Client: I have a target, a cupin domain-containing protein from Betaproteobacteria, and an 87-residue minibinder.

The target sequence is: MEAYRIKDSQIVAQAEGLRVIDQTLAPGECVPWHLHPDTDDYIICLRGVVEIRELNPAKVTTLKAAQRYRVLKRQPHTTINTSAEDCEILIVQGPGPIDSRTVPGVAR

The starting binder is: MSLEEEVEKLVKKVKKLKDEDEIMEEFTDFLREAKKKKIDKKEIVEFSIKSLKKEPEYAKVFIIALFEVFDDDPPDVLELLRKFLKN

Co-folded model of the target and the binder:
């Protein structure tokens, strides 16, 4: 997956079959459209509001603080902050190989 | 029964389950009971993580359950996770 810019991204923990990432998105920022071939993502909103958009099928899910959503392996998705304030999310990944692939034709 | 013994009992129980949603519910119920008994959140996180480090799948569902149950201050839960997962 190509590099992208968000306000902050830190690995909280990493072990075999587990990766936990803490991300902060400023207003208007996103993690571009991507998928994980072999791993589900659990996304937990820690503060603010974040929007998760998926394809195949198309779906939009909005998370407030303490809410969570599971994005299944191979599901194309993006996380975007459409609000006027920073949001912070936790991504919990595993088990299986943890890899990200840019989704062609959507990431534009 | 100590918290460590209760977590070990929980792990033995969930190892018999195949469905991740059922496993998640067991962890969530465990944490709700501990919260009702006013067991210290820091103690709950510390001993639970020690017990589950060897099983990444259970660590994942347990982490998520922590945020579901201790939902009044998610940044505090994250700080506790940072502290105990580094060990």
């Amino acid at each position: 997956m190509e590099a992208y810019r968000i306000k902050d991204s830190q690995i909280v923990a990493q072990a075999e079959g587990l990766r936990v990432i803490d991300q902060t998105l400023a207003p208007g920022e996103c993690v571009p459209w991507h998928l994980h071939p072999d791993t589900d993502d659990y996304i937990i909103c820690l503060r603010g509001v974040v929007e998760i958009r998926e394809l195949n099928p198309a779906k939009v899910t909005t998370l407030k603080a303490a809410q969570r959503y599971r994005v299944l392996k191979r599901q194309p998705h993006t996380t975007i902050n459409t609000s006027a304030e920073d949001c912070e999310i936790l991504i919990v990944q595993g088990p299986g190989p943890i890899d990200s692939r840019t989704v062609p034709g959507v990431a534009r | 029964m100590s918290l460590e013994e209760e977590v070990e009992k929980l792990v033995k129980k969930v190892k018999k389950l195949k469905d991740e949603d059922e496993i998640m519910e067991e962890f969530t119920d465990f944490l709700r009971e501990a919260k009702k008994k006013k067991i210290d959140k820091k103690e709950i996180v510390e001993f639970s993580i020690k017990s589950l480090k060897k099983e990444p799948e259970y660590a994942k569902v347990f982490i998520i359950a922590l945020f579901e149950v201790f939902d009044d201050d998610p940044p505090d839960v994250l700080e506790l996770l940072r502290k105990f997962l580094k060990n």

Where do they meet?

Consultant: The site is mostly strands, where the target's hydrophobic Val12, Leu18, Tyr42, Ile44, Leu46, Leu90 and Val92 mix with charged Asp22, Asp40, Arg68, Arg70 and Glu88. The binder faces it mainly with helices 4 and 5, plus Glu20 from helix 2. All structures and binding effects here are computed, not measured. Each trial is compared with the baseline, the best design so far.

Client: Could Lys60Phe with Leu81Tyr cost the binder some of its grip?

Consultant: No, the predicted grip stays about the same. In helix 4, Lys60 lies against the target's Tyr42, Val92 and Gly94, hydrogen-bonding to the Gly94 backbone. Phenylalanine gives up that bond and Tyr42 but reaches Leu18, Arg70, Gln93 and Pro95, perhaps an even trade. Tyr81 only grazes the target's Ala13. Neither change is kept.

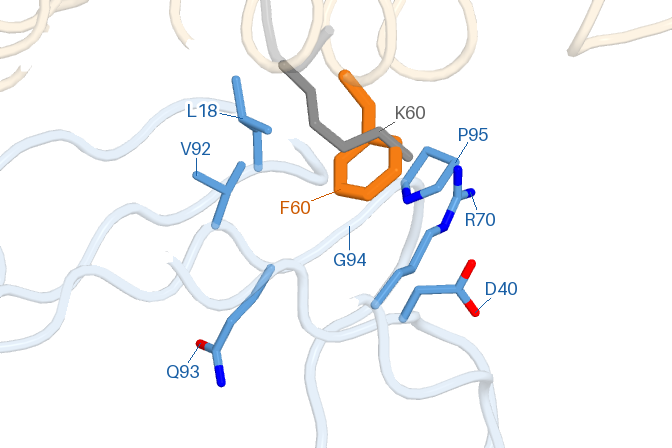
Lys60Phe near the target's Leu18, Val92 and Pro95, with the old side chain gray, the new one orange and target residues blue. Dashes in these pictures mark polar contacts in a single prediction; the discussion ignores those that don't recur across predictions.

Client: How does binding shift, if at all, with Glu20Arg and Pro56Thr?

Consultant: Predicted binding falls sharply, and the binder can't be placed reliably. Glu20 hydrogen-bonds to the target's Tyr42 and forms a salt bridge with Arg70, so arginine plausibly turns attraction into repulsion. Replacing Pro56, which rests on the target's Gly17, may contribute too.

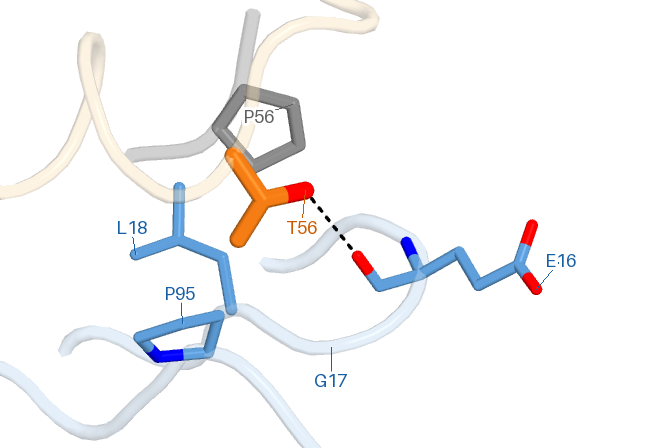
Pro56Thr beside the target's Glu16, Gly17, Leu18 and Pro95.

Client: Predict which way Phe67Tyr with Leu78Phe moves affinity.

Consultant: Downward; affinity likely drops a long way, with no dependable docking. Phe67 in helix 4 sits on the target's Ile44, Leu46 and Leu90, a greasy patch ill-suited to a hydroxyl. Leu78 in helix 5 touches the target's Val12 and Leu46, where a ring may not fit.

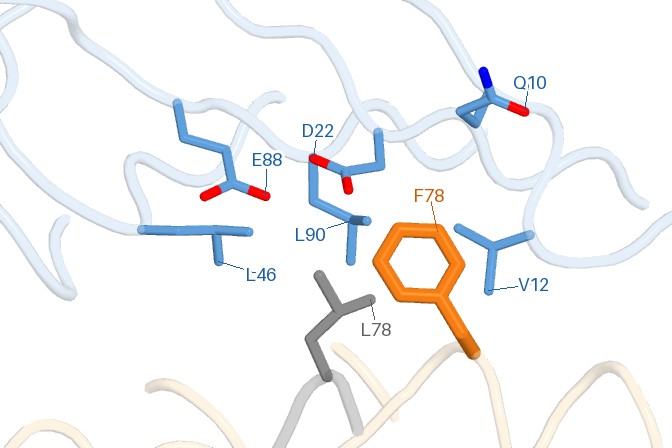
Leu78Phe, laid onto the earlier pose, near the target's Val12, Asp22 and Leu46.

Client: I claim Glu68Asp binds better than the baseline. Agree or disagree?

Consultant: Agree, it is predicted to bind better. The binder's Glu68, in helix 4, forms a salt bridge with the target's Arg68. Aspartate keeps the bridge and also nestles against that arginine, so the shorter side chain may make a snugger pair. Asp68 joins the baseline.

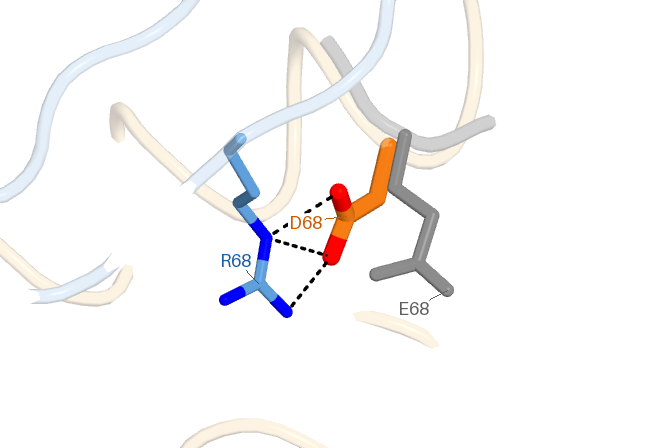
Glu68Asp opposite the target's Arg68.

Client: Is Ile64Phe with Leu85Val tolerated without loss of affinity?

Consultant: No, much of the predicted affinity is lost, and the arrangement becomes uncertain. Ile64 in helix 4 fits against the target's Tyr42 and Arg68, while Leu85 in helix 5 covers its Ala13. The ring may crowd the first spot, or valine may fall short of the second.

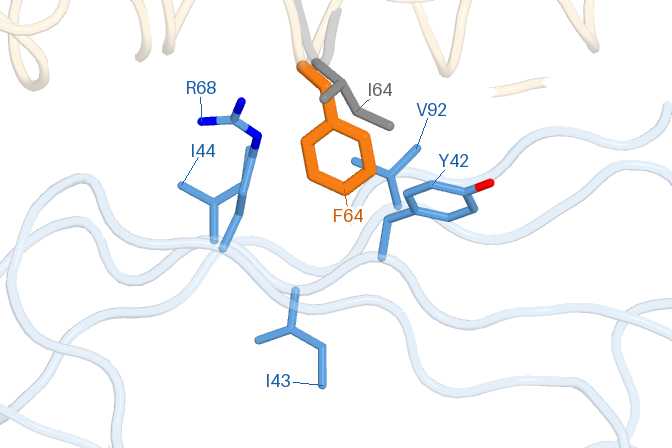
Ile64Phe among the target's Tyr42, Ile44, Arg68 and Val92.

Client: Could Ile64Phe with Phe67Trp loosen the grip?

Consultant: Yes, the modelled grip loosens greatly, leaving no trustworthy complex. Both changes enlarge binder side chains already seated on the target, around Tyr42 and around Ile44, Leu46 and Leu90. Overfilling seems likely, though Ile64Phe never appears alone and can't take sole blame.

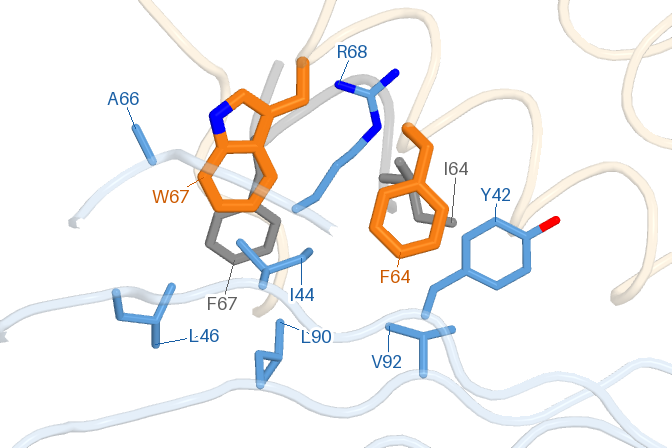
Phe67Trp and Ile64Phe over the target's Tyr42, Ile44, Leu46 and Leu90.

Client: Can you tell me how binding responds to Asp68Trp?

Consultant: It shifts far downward in the prediction. Tryptophan still touches the target's Arg68 but can't form the salt bridge. The binder also moves, its Met24 leaving the target's Tyr42 and its Pro74 leaving Ala66. Contact alone seems a poor substitute for a negative charge here.

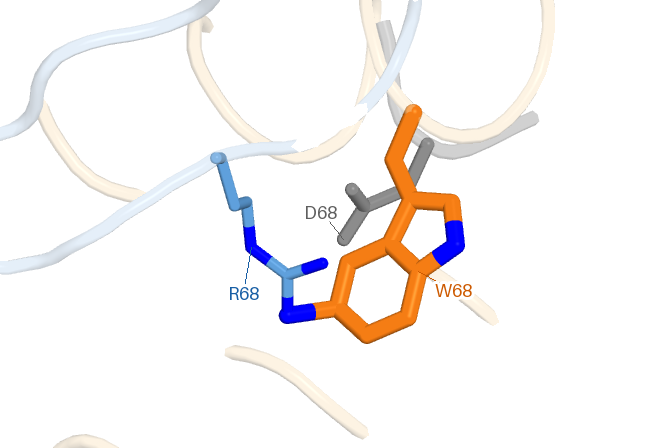
Asp68Trp beside the target's Arg68.

Client: Which direction do you predict for Glu20Lys with Ile63Ser?

Consultant: Steeply downward for expected affinity, with no clear binding position. Lysine would put a positive charge where Glu20 pairs with the target's Arg70. Serine also removes a hydrophobic side chain from helix 4, although Ile63 only brushes the target's Val20 and Val92.

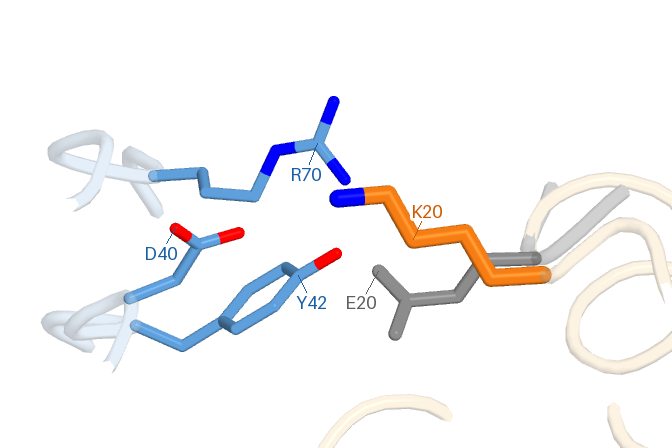
Glu20Lys, laid onto the earlier pose, near the target's Asp40, Tyr42 and Arg70.

Client: Suppose I claim Leu78His beats the baseline. Do you agree?

Consultant: I disagree; it is predicted to bind far worse, without settling convincingly on the target. Leu78 fits among the target's Val12, Asp22 and Leu46. Histidine is rigid, polar and mostly uncharged, so it may spoil that fit without pairing well with the acid.

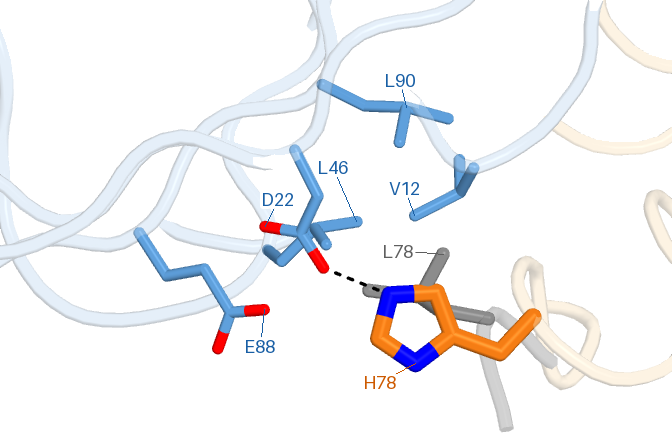
Leu78His near the target's Val12, Asp22, Leu46 and Glu88.

Client: Does the binder tolerate Glu20Ala with Phe67Arg?

Consultant: No, the computed loss of affinity is large, and the placement is unreliable. Alanine can't make Glu20's bonds to the target's Tyr42 and Arg70, and arginine would bring a charge onto its hydrophobic Ile44, Leu46 and Leu90. Either could explain the result.

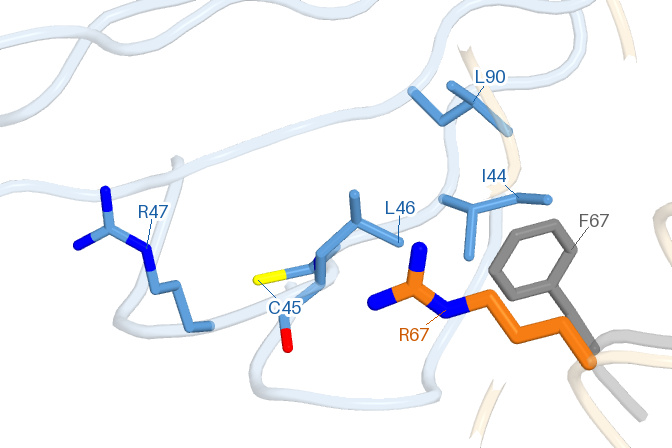
Phe67Arg, laid onto the earlier pose, over the target's Ile44, Leu46 and Leu90.

Client: Could Leu78Tyr cost some grip?

Consultant: Yes, the predicted grip loosens. Tyrosine keeps leucine's contacts with the target's Val12, Asp22 and Leu46, adds Leu90 and hydrogen-bonds to Asp22. Those contacts don't explain the decline; the ring may simply be an awkward fit.

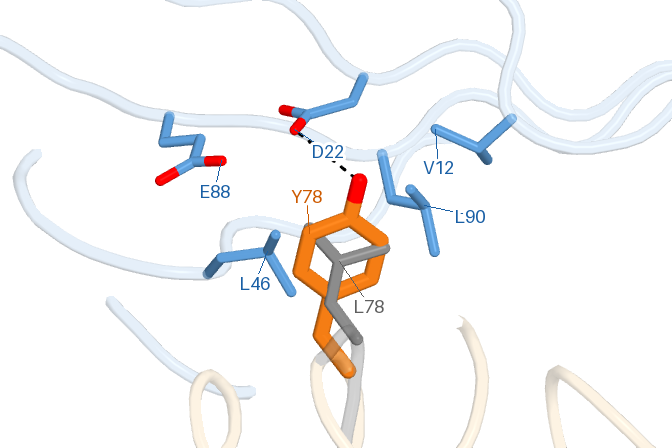
Leu78Tyr among the target's Val12, Asp22, Leu46 and Leu90.

Client: What shift, if any, comes with Lys60Gln and Pro75Asn?

Consultant: Modelled binding shifts downward. Gln60 retains lysine's partners, adds the target's Leu18 and hydrogen-bonds to the backbone of both Val92 and Gly94. In helix 5, however, Asn75 gives up proline's contact with the target's Leu46 and merely skims Glu88, while the binder's Pro74 leaves Leu46 too. Uncovering that leucine may outweigh the gains, but the changes aren't separated.

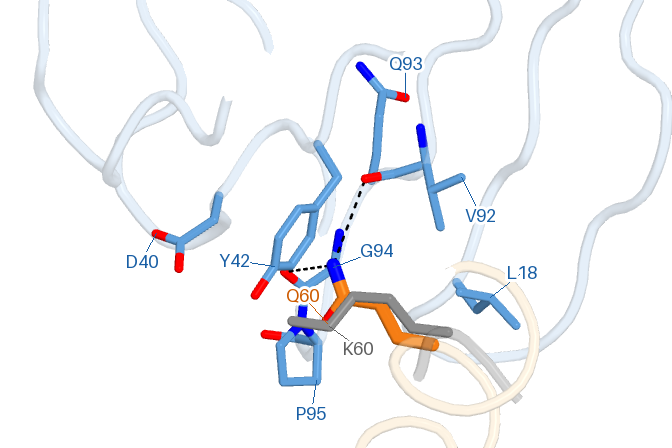
Lys60Gln beside the target's Leu18, Tyr42, Val92 and Gly94.

Client: Predict the direction for Leu78Phe by itself.

Consultant: Downward; affinity likely plunges, and no reliable complex emerges. This change could therefore account for the earlier drop with Phe67Tyr. Histidine, tyrosine and phenylalanine all trail leucine, suggesting that rings fit poorly between the target's Val12, Asp22 and Leu46. Tyrosine's bond to Asp22 may soften its penalty.

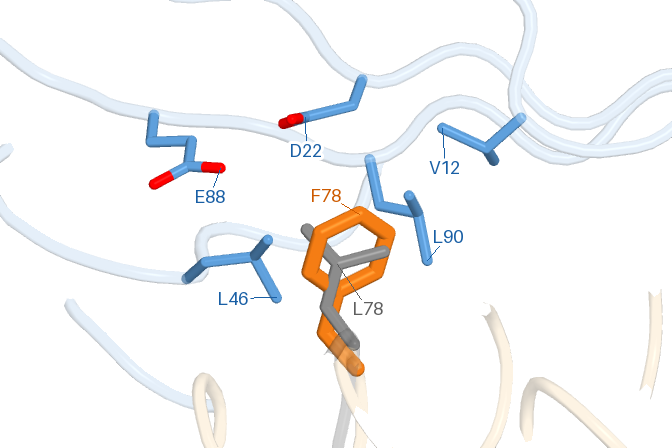
Leu78Phe near the target's Val12, Asp22, Leu46 and Leu90.

Client: My claim is that Lys53Arg with Leu78Lys is a better binder. Agree or disagree?

Consultant: Agree, the prediction is for better binding. Lys78 trades leucine's contacts with the target's Val12 and Leu46 for salt bridges to Asp22 and Glu88, and lies along Leu90. A flexible chain with a positive tip suits acids beside a hydrophobic patch. Arg53 in helix 3 only just reaches the target's Ala15, where lysine had no steady contact. Lys78 looks the likelier cause, though it isn't isolated. Both changes enter the baseline.

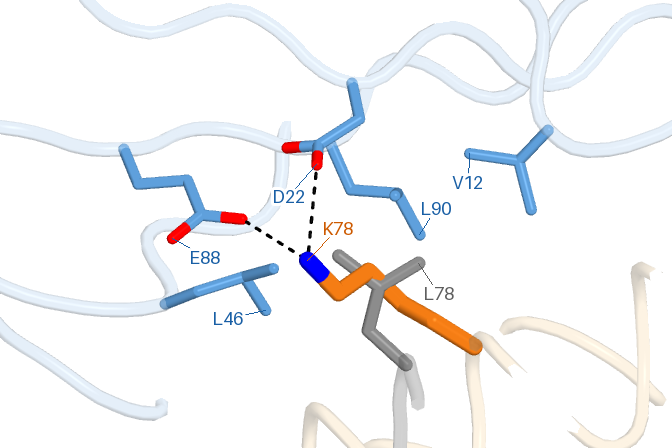
Leu78Lys near the target's Asp22, Glu88 and Leu90.

Client: Is Glu20Asp with Arg82Val tolerated?

Consultant: No, predicted affinity is lost. The shorter Asp20 loses its bonds to the target's Tyr42 and Arg70 and sits near Asp40, a like charge. Val82 in helix 5 still touches the target's Val12, as arginine does, but the binder's Pro56 and Glu57 both slip off the target's Pro95. Either change could be responsible.

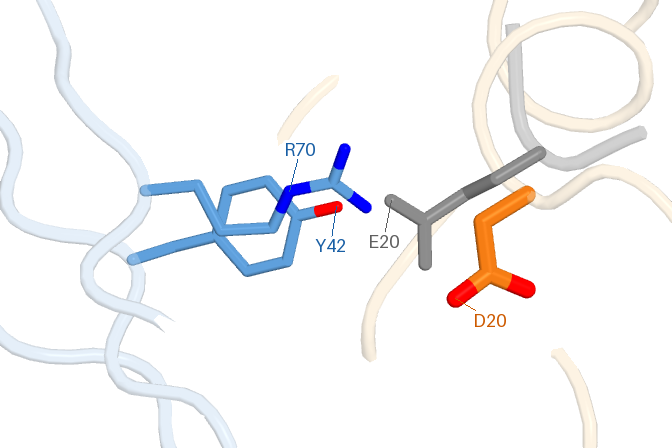
Glu20Asp near the target's Tyr42 and Arg70.

Client: Could Lys60Met with Lys86Asn weaken the hold?

Consultant: No, the hold is predicted to tighten. Met60 loses lysine's hydrogen bond but keeps contact with the target's Tyr42, Val92, Gly94 and Pro95, adding Leu18 and Gln93. A flexible, uncharged chain plausibly suits this largely nonpolar spot. In the binder's tail, Lys86 hardly meets the target's Gln14, whereas Asn86 hydrogen-bonds to the backbone of Val12 and Gln14 and rests on Ala13. The pair shares the credit, and both changes are kept.

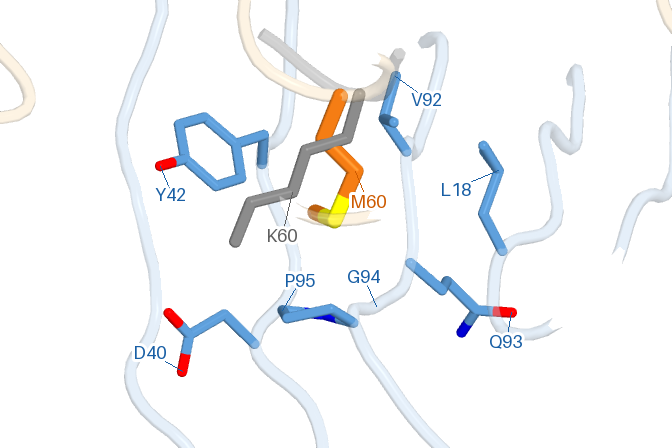
Lys60Met against the target's Leu18, Tyr42, Val92 and Pro95.

Client: How does binding shift with Glu20Asp alone?

Consultant: It hardly shifts in the prediction. Aspartate loses the hydrogen bond to the target's Tyr42 but this time keeps the Arg70 salt bridge, suggesting the charge matters more. That casts suspicion on Arg82Val for the earlier loss, although the baseline differs. Glu20 stays.

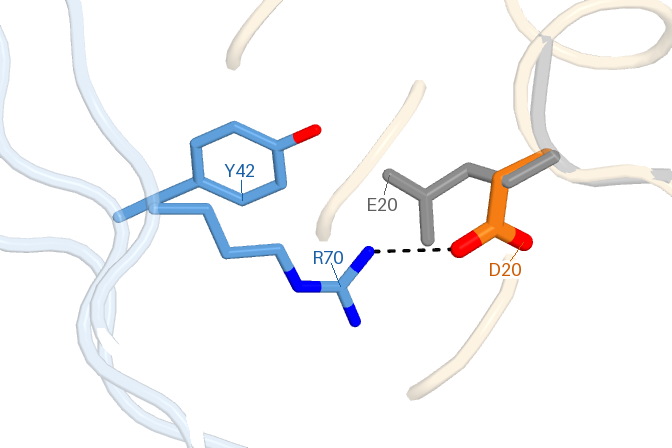
Glu20Asp facing the target's Tyr42 and Arg70.

Client: Predict which way Glu20Arg with Arg82Asn takes affinity.

Consultant: Downward; affinity likely drops greatly. The binder shifts, and Arg20 lies against the target's Tyr42 and Pro95, bonding to the Gly94 backbone, while the binder's Asp21 takes over the Arg70 bridge. Asn82 loses arginine's contact with the target's Val12, and the binder's Pro56 and Met60 lose contacts too. The new arrangement apparently can't compensate, so the baseline stands.

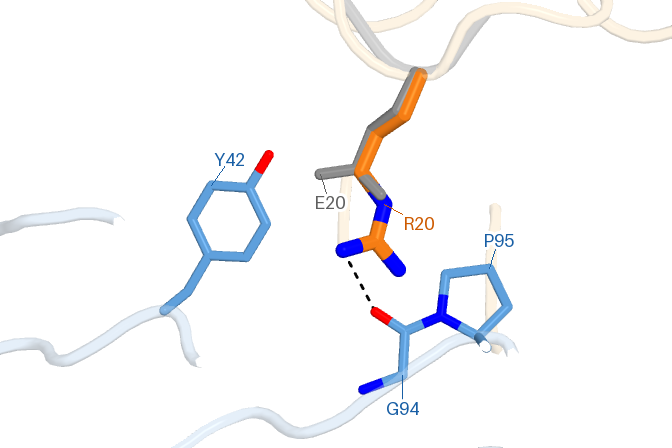
Glu20Arg near the target's Tyr42, Gly94 and Pro95, with the old binder laid onto the new pose.

Client: Which design is best overall?

Consultant: The one carrying Lys53Arg, Lys60Met, Glu68Asp, Leu78Lys and Lys86Asn. It is predicted to bind far better than the start, with a confidently modelled interface.

Its sequence is: MSLEEEVEKLVKKVKKLKDEDEIMEEFTDFLREAKKKKIDKKEIVEFSIKSLRKEPEYAMVFIIALFDVFDDDPPDVKELLRKFLNN

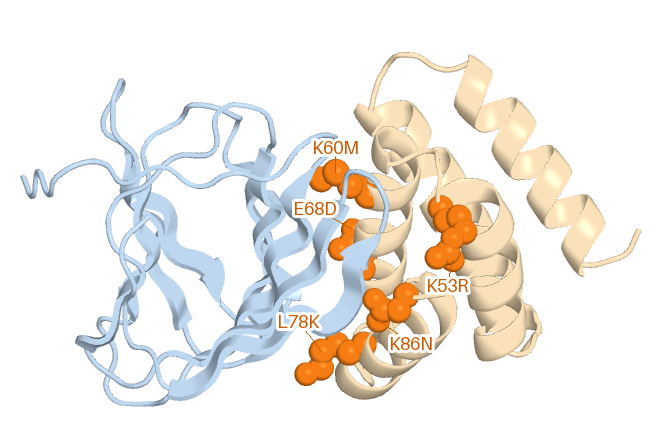
The final complex, with the target pale blue, the binder pale orange and side chains that differ from the start as orange spheres.

Client: What does this target want from a binder?

Consultant: The predictions favor a well-fitted hydrophobic middle on helix 4: Met60 and Ile63 against the target's Leu18 and Val92, Ile64 against Tyr42 and Ile44, and Phe67 on Ile44, Leu46 and Leu90. Around it they favor matched charges: an acid at binder position 20 for the target's Arg70, aspartate at 68 for its Arg68, and lysine at 78 for its Asp22 and Glu88. At the edges, the binder's Pro56 meets the target's Gly17 and Pro95, while Arg82, Leu85 and Asn86 line the strand around Val12 and Ala13, the asparagine bonding to its backbone.

They disfavor rings at binder position 78 and tryptophan at 68. Less certainly, since these changes come in pairs, they disfavor a positive charge at 20, extra bulk at 64, a larger or more polar residue at 67, and a shorter one at 82.